The target, a DUF3168 domain-containing protein: MTTPPSAFPDVEKLVVDVLKADPALAGVTVAAQAPAGFDGTQNAVLVNRRGGAWIGDLHVDKPLIEFEVYAPTKTAAHVLANAARRALLATLGKQLGAHVVSDAEEKDGPRWMPDYLYRGANRYLCVIQLSLNVF

The starting design, an 86-residue minibinder: SEETYKLLEELKNVDAVKDPDAMLTIAVKFFIPVGDDDDPDLEKLLDVVLKYEDKYLKGKLTKEEAIKFKEILIEGIEKQIEKENQ

Co-folded model of the target and the binder:
């Protein structure tokens, strides 16, 4: 019998904090939702949890982290997407907040997907699944 | 620009073998303000950066490759400075 945790971690906030601290992303907007006045032309990384499951018998949360990367050019968006990807993969074996990251797996590498909500703004999408110990 | 020149000077002082993260950080900072979807020199440089990053993340980057990448990145940034001065 396992006891579920009293609360699941706010993975979006924890990932945003880690990405904001990365020197390669200095000056880039990193957030869980688009900031006010966002029109897709800014350098930005938007972080969302796209599901994943808590595995109670192992006390592990396995969030699927999607991040959307925008920039004024496709080249800049591509390099930013790889920088965000690298920063998130680098959490393997370290802590995300109070949680040890026991696995990090790229589920969908950076993929060009223009955002028609923002007039076809330059957007790359990437999905990484983390395994977090949730004791 | 002044920022491109600063990045070049910073890069010259990076130990390519011991600090691949610093080289990748400089590359990101370089491409953000100077990105140009129609510049074939920048396209070629980006391909090199992506190959270097992939080898680094997979633990397959040799010392010789790291040194070579630093040389290529320096040359690419110097070429961009020349374009900015025209």
């Amino acid at each position: 019998m396992t006891t579920p945790p009293s609360a699941f971690p706010d993975v979006e906030k924890l990932v945003v904090d880690v990405l904001k601290a990365d020197p390669a992303l200095a000056g880039v907007t990193v957030a869980a939702q688009a900031p006010a006045g966002f029109d897709g032309t800014q350098n930005a990384v938007l972080v969302n949890r796209r599901g994943g499951a808590w595995i109670g018998d192992l006390h592990v949360d396995k969030p699927l982290i999607e991040f959307e990367v925008y920039a004024p050019t496709k080249t800049a968006a591509h390099v930013l997407a790889n920088a965000a990807r690298r920063a998130l993969l680098a959490t393997l074996g370290k802590q995300l907040g109070a949680h040890v990251v026991s696995d990090a797996e790229e589920k969908d590498g950076p993929r060009w997907m223009p955002d028609y909500l923002y007039r076809g703004a330059n957007r790359y999408l990437c999905v990484i699944q983390l395994s977090l110990n949730v004791f | 620009s002044e920022e491109t020149y600063k990045l070049l000077e910073e890069l010259k002082n990076v130990d390519a073998v011991k600090d691949p993260d610093a080289m990748l950080t400089i590359a990101v900072k370089f491409f953000i303000p100077v990105g140009d979807d129609d510049d074939p020199d920048l396209e070629k440089l980006l391909d090199v950066v992506l190959k270097y990053e992939d080898k680094y993340l997979k633990g397959k980057l040799t010392k010789e490759e790291a040194i070579k990448f630093k040389e290529i990145l320096i040359e690419g940034i110097e070429k961009q400075i020349e374009k900015e001065n025209q």

The site is a helical stretch of the target around Val79 and Arg86, with nearby loop residues Pro23, Ala24 and Thr73. The binder meets it with helices 2 and 3 and the loop between them. All structures and binding changes here are computed, not measured. Each variant makes one replacement in the parent, the best design so far.

Q: Binder Leu57, in helix 3, rests against target Arg86. Is Leu57Asp harmful or helpful?

A: Very harmful, the prediction suggests. No reliable bound pose emerges, so contacts cannot explain it, but the position may need a nonpolar side chain.

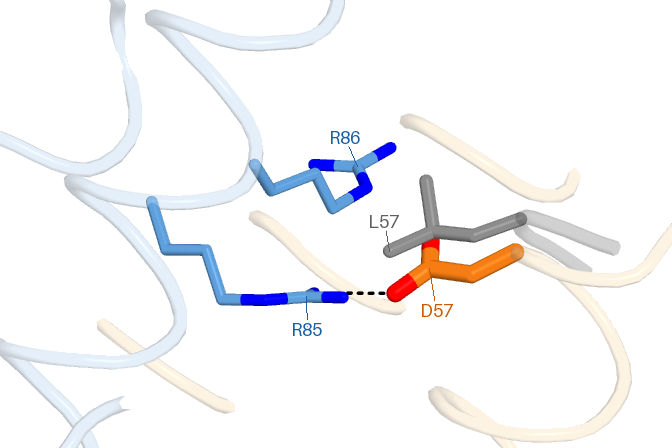
Leu57Asp, with the old side chain gray, the new one orange, and target Arg85 and Arg86 blue. In every panel, a dashed line is a polar contact in that particular model; the description keeps to bonds found in a majority of the models.

Q: Binder Leu50, in helix 3, lies against target His78 and Asn82. What's the likely effect of Leu50Val?

A: A predicted gain in binding, and this variant becomes the parent. Valine only grazes those two residues, so perhaps less bulk lets the helices settle together.

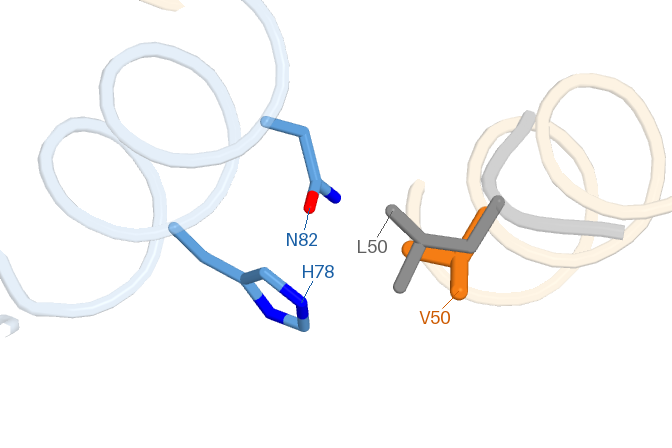
Leu50Val beside target His78 and Asn82.

Q: Binder Glu53, in helix 3, touches target Asn82 and Arg86, forming a salt bridge with the latter. How should Glu53Asp compare with the parent?

A: Binding is expected to be impaired. The bridge survives and binder Val50 gains contact with target His78, but aspartate loses the packing on Asn82 and Arg86, probably because it is one carbon shorter.

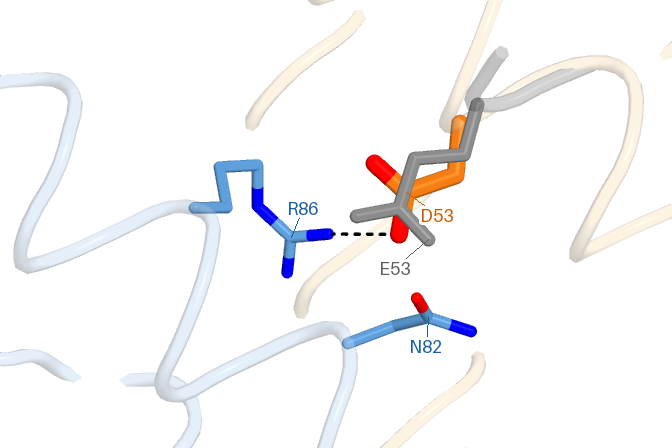
Glu53Asp beside target Asn82 and Arg86.

Q: Binder Phe31, in helix 2, covers target Thr75 and Val79. Is the Phe31Trp variant going to bind worse?

A: Yes, far worse by prediction. There is no dependable pose to inspect, though the larger ring may not fit against the target helix.

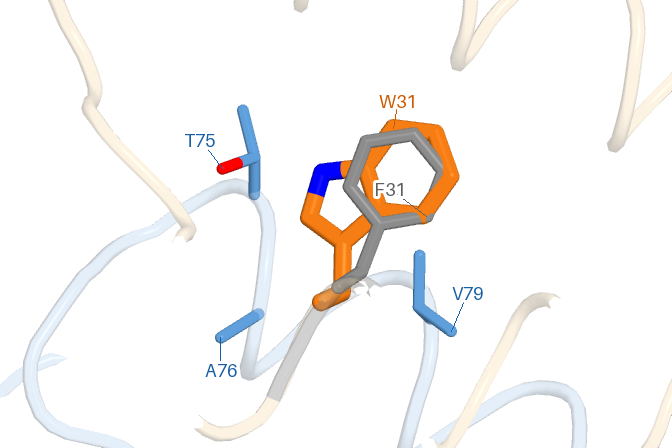
Phe31Trp beside target Thr75, Ala76 and Val79.

Q: Binder Val28, in helix 2, nestles among target Ala24, Val79 and Ala83. Does Val28Ser leave affinity intact?

A: No, predicted affinity drops. Serine keeps target Ala24 and hydrogen-bonds to Arg86, but loses Val79 and Ala83. Binder Lys29 gains target Pro23, while binder Leu57 loses Arg86. The new bond seems a poor trade for nonpolar packing.

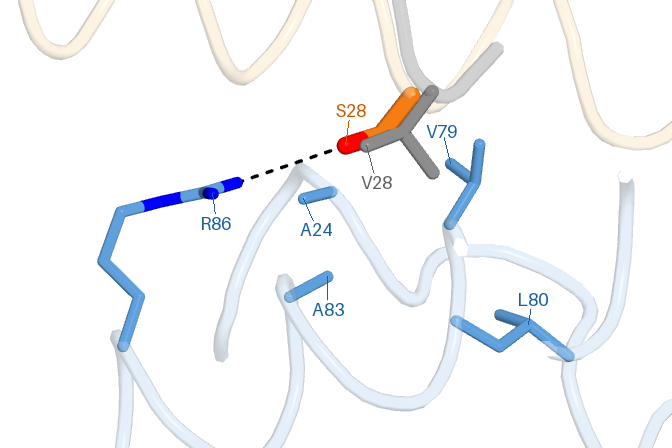
Val28Ser among target Ala24, Val79, Ala83 and Arg86.

Q: Binder Leu57 leans on target Arg86 from helix 3. How would you characterise the impact of Leu57Val on the bound state?

A: The modelled complex is greatly stabilised, and this variant becomes the parent. Valine touches both Arg86 and Leu89 of the target. Binder Asp21 gains a salt bridge to Arg86, and binder Leu46 and Val50 reach target Val79 and His78, respectively. A compact nonpolar residue may seat the whole binder better.

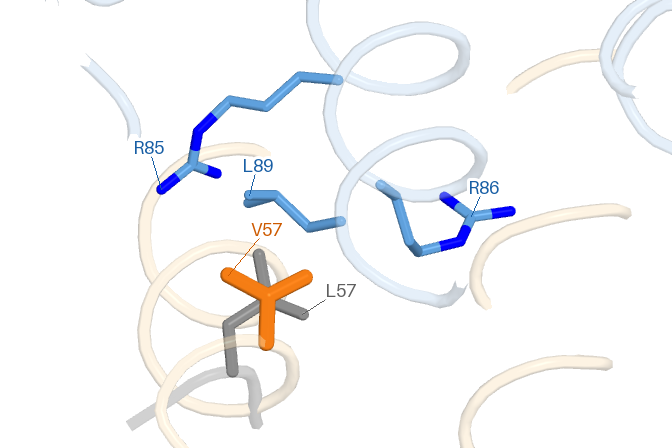
Leu57Val beside target Arg85, Arg86 and Leu89.

Q: Binder Asp38, in the loop, makes no lasting contact with the target. Is Asp38Glu harmful or helpful?

A: Neither, according to the prediction, so the parent stays. Glutamate also finds no steady partner and keeps the same charge, which may explain the tolerance.

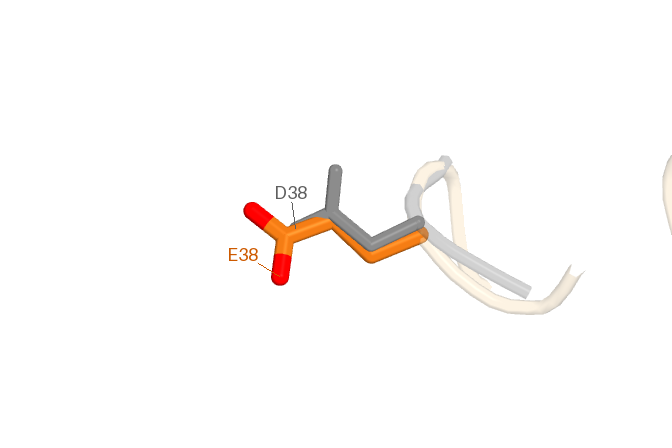
Asp38Glu, with no target residue near enough to draw.

Q: Binder Val28 sits against target Ala24, Val79 and Ala83. What's the likely effect of Val28Thr?

A: No real change in predicted binding, and valine is kept. Threonine holds all three contacts, presumably because, unlike serine, it shares valine's size and branched shape.

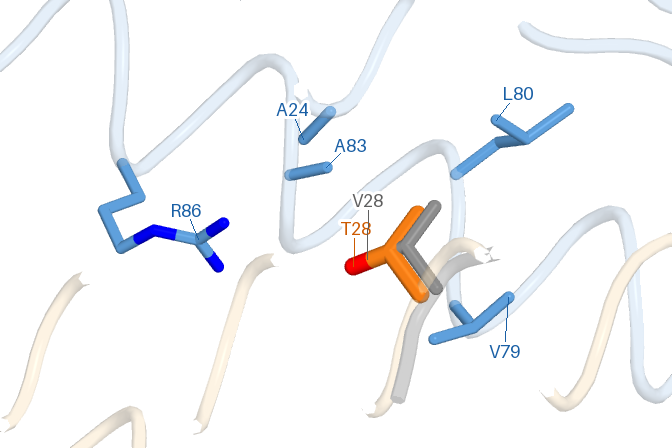
Val28Thr among target Ala24, Val79 and Ala83.

Q: Binder Lys29, in helix 2, just brushes target Pro23. What outcome would you expect for Lys29Gln relative to the parent?

A: Computed binding is comparable, and the parent stands. Glutamine hydrogen-bonds to the Pro23 backbone, but such a bond may offer little more than one to water.

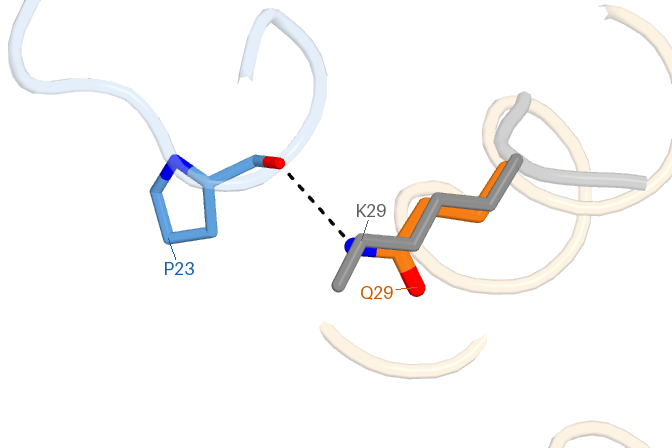
Lys29Gln beside target Pro23.

Q: Binder Asp39, in the loop, has no consistent target contact. Will the Asp39Ser variant bind worse?

A: Yes, it is predicted to. Serine has no steady contact either, but binder Asp37 loses its packing on target Thr73 and Lys74 and its hydrogen bond to the Lys74 backbone. Asp39 may help hold the loop in shape.

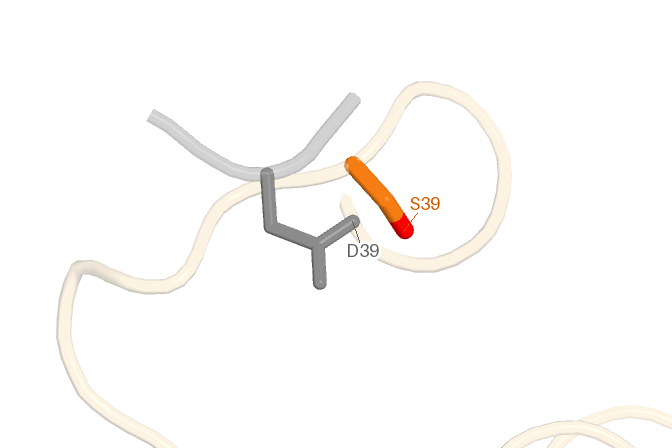
Asp39Ser, with no target residue close enough to show.

Q: Binder Asp36, also in the loop, skims target Thr75. Does Asp36Pro leave affinity intact?

A: No, computed affinity falls. The light contact disappears, which alone explains little. Proline restricts the backbone and may disfavour the loop's bound shape.

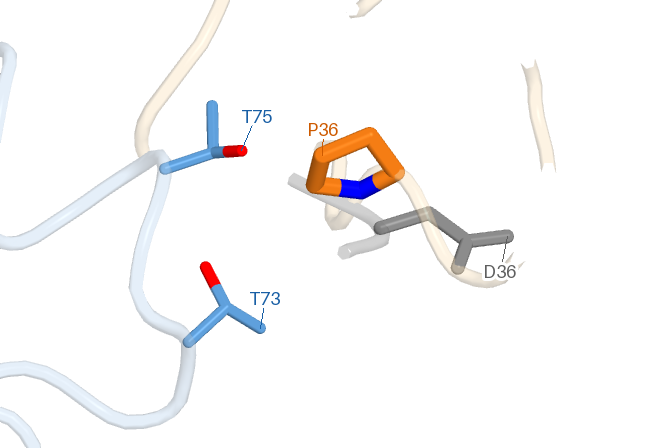
Asp36Pro near target Thr73 and Thr75.

Q: Binder Val28 fits between target Ala24, Val79 and Ala83. How does Val28Leu affect the bound state?

A: The modelled complex is strongly destabilised. Leucine trades target Ala83 for Leu80, and binder Thr25 loses target Pro23. The longer side chain probably pushes helix 2 out of place.

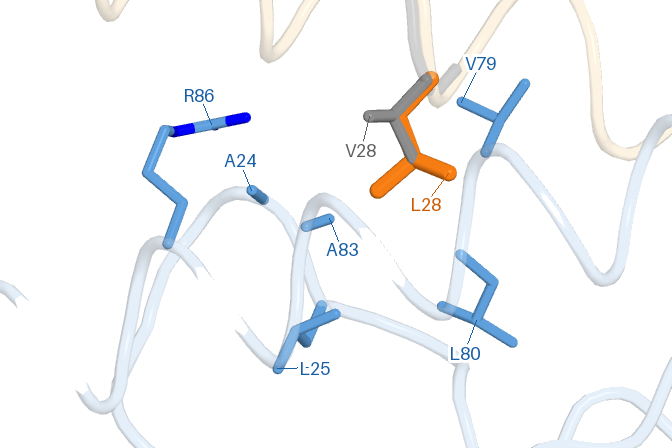
Val28Leu among target Ala24, Val79, Leu80 and Ala83.

Q: Binder Tyr56, in helix 3, lies against target Arg86. Is Tyr56Glu harmful or helpful?

A: Very harmful to predicted binding. With no trustworthy pose, the cause is uncertain. An acid might seem a natural partner for arginine, but the ring probably supplies a broad surface that charge cannot replace.

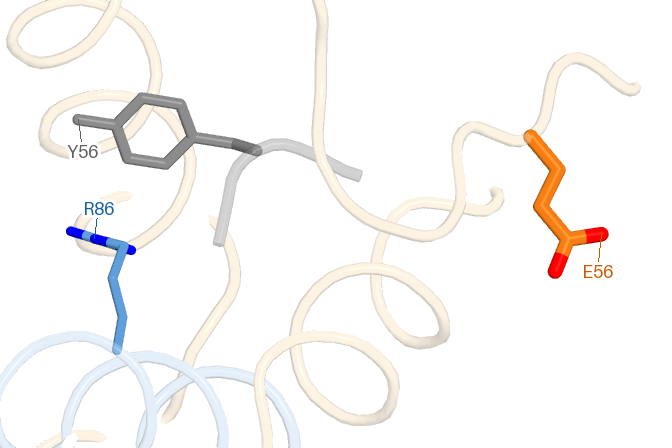
Tyr56Glu beside target Arg86, with the variant laid onto the parent's pose.

Q: Binder Asp37, in the loop, touches target Thr73 and Lys74 and hydrogen-bonds to the Lys74 and Thr75 backbone and the Thr75 side chain. What's the likely effect of Asp37Trp?

A: A large predicted loss in binding. Tryptophan makes no lasting contact, and binder Leu46 loses target His78 and Val79. Aspartate probably caps the start of the target helix by accepting bonds from exposed backbone amides, which tryptophan's ring cannot do.

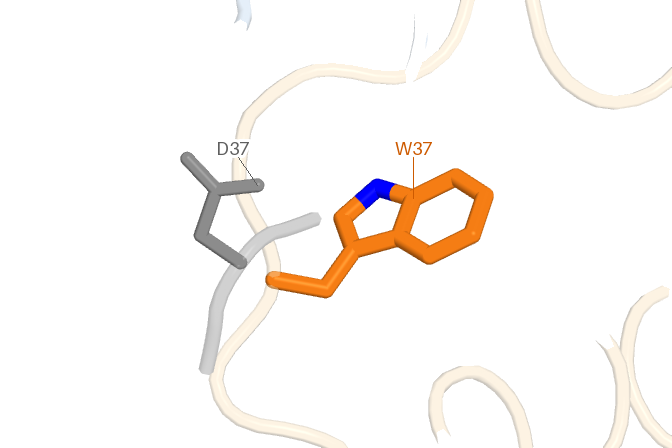
Asp37Trp, with the old binder laid onto the new pose and no target residue near enough to draw.

Q: Binder Asp54, in helix 3, forms a salt bridge with target Arg85. How should Asp54Asn fare against the parent?

A: Weaker binding is expected. The bridge becomes a hydrogen bond, and binder Val50 loses target His78. Binder Lys58 no longer sits near the like charge of Arg85, but that relief apparently fails to repay the lost attraction.

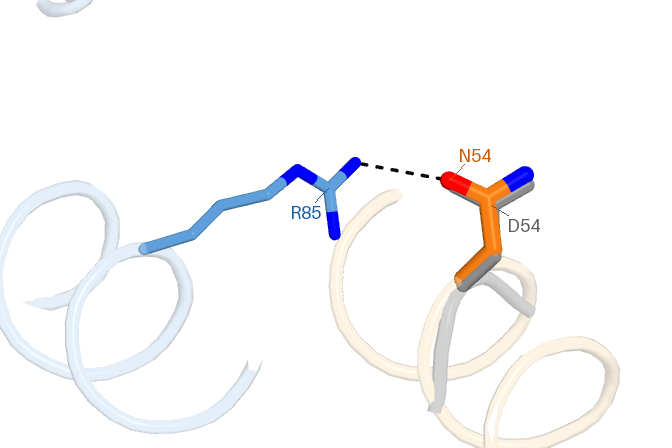
Asp54Asn beside target Arg85.

Q: Binder Val28 contacts target Ala24, Val79 and Ala83. Is the Val28Ile variant going to bind worse?

A: Yes, much worse in the prediction. All three contacts persist, binder Asp21 gains a backbone hydrogen bond to target Arg86, and binder Val50 shifts from target His78 to Asn82. These changes hardly explain the loss, though the extra carbon may crowd a tight space.

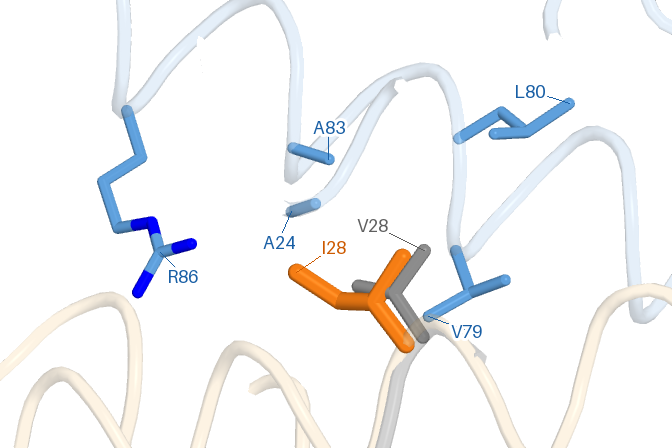
Val28Ile among target Ala24, Val79 and Ala83.

Q: Binder Ile32, in helix 2, presses on target Leu80. What does Ile32Tyr do to the bound state?

A: It is predicted to destabilise it greatly. Tyrosine keeps Leu80, reaches the target's own Val28 and Asn43, and hydrogen-bonds to the backbone of target Gly27. The added contacts do not account for the result, but accommodating the ring may strain the fit.

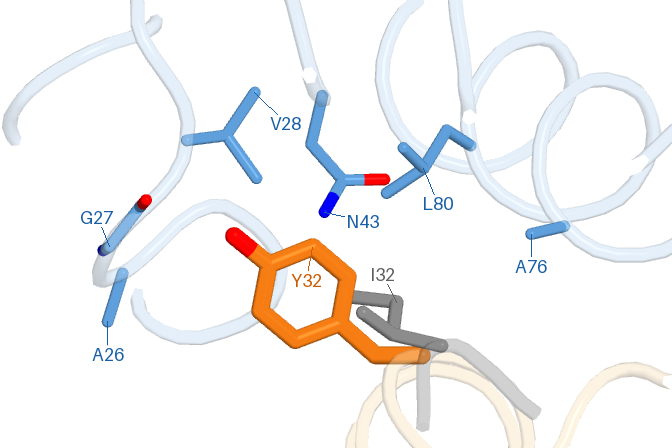
Ile32Tyr among target Gly27, Val28, Asn43 and Leu80.

Q: Binder Glu53 lies along target Asn82 and Arg86 and pairs with the arginine's charge. Is Glu53Gln harmful or helpful?

A: Harmful, as modelled. Glutamine keeps the packing but offers Arg86 a hydrogen bond in place of the salt bridge. Together with Glu53Asp, this suggests that both length and charge matter.

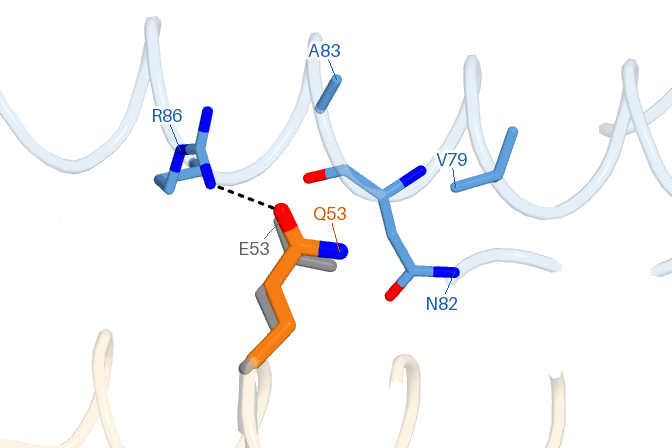
Glu53Gln beside target Asn82 and Arg86.

The best design overall carries Leu50Val and Leu57Val, has a confidently modelled interface, and is predicted to bind far better than the start: SEETYKLLEELKNVDAVKDPDAMLTIAVKFFIPVGDDDDPDLEKLLDVVVKYEDKYVKGKLTKEEAIKFKEILIEGIEKQIEKENQ

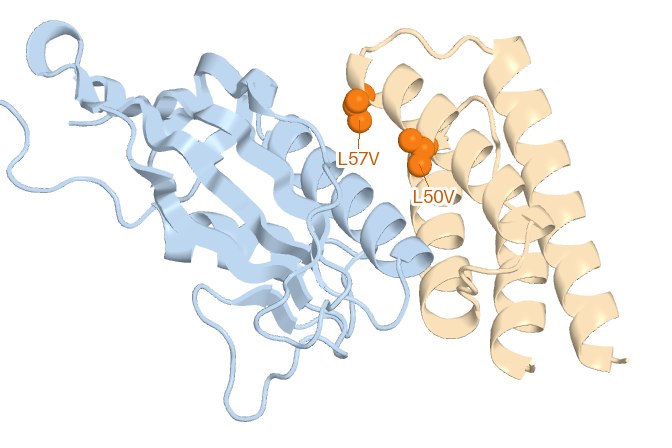
The final complex, with the target pale blue, the binder pale orange, and side chains that differ from the start as orange spheres.

Against this target, the predictions favour a close fit over added bulk. On binder helix 2, position 28 needs a small branched residue, valine or threonine, against target Ala24, Val79 and Ala83. Binder Phe31 and Ile32 cover target Thr75, Val79 and Leu80. On helix 3, valine is preferred to leucine at positions 50 and 57.

They also favour well-placed acids: binder Asp37 at the start of the target helix, with Asp36 and Asp39 kept nearby, Asp54 opposite target Arg85, and Glu53 opposite target Arg86. Binder Asp21, Leu24, Thr25, Tyr56 and Val57 complete the setting around that arginine. Avoid larger side chains at binder positions 28, 31, 32 and 37, serine at 28, acids at 56 and 57, and shortening Glu53 or neutralising it or Asp54.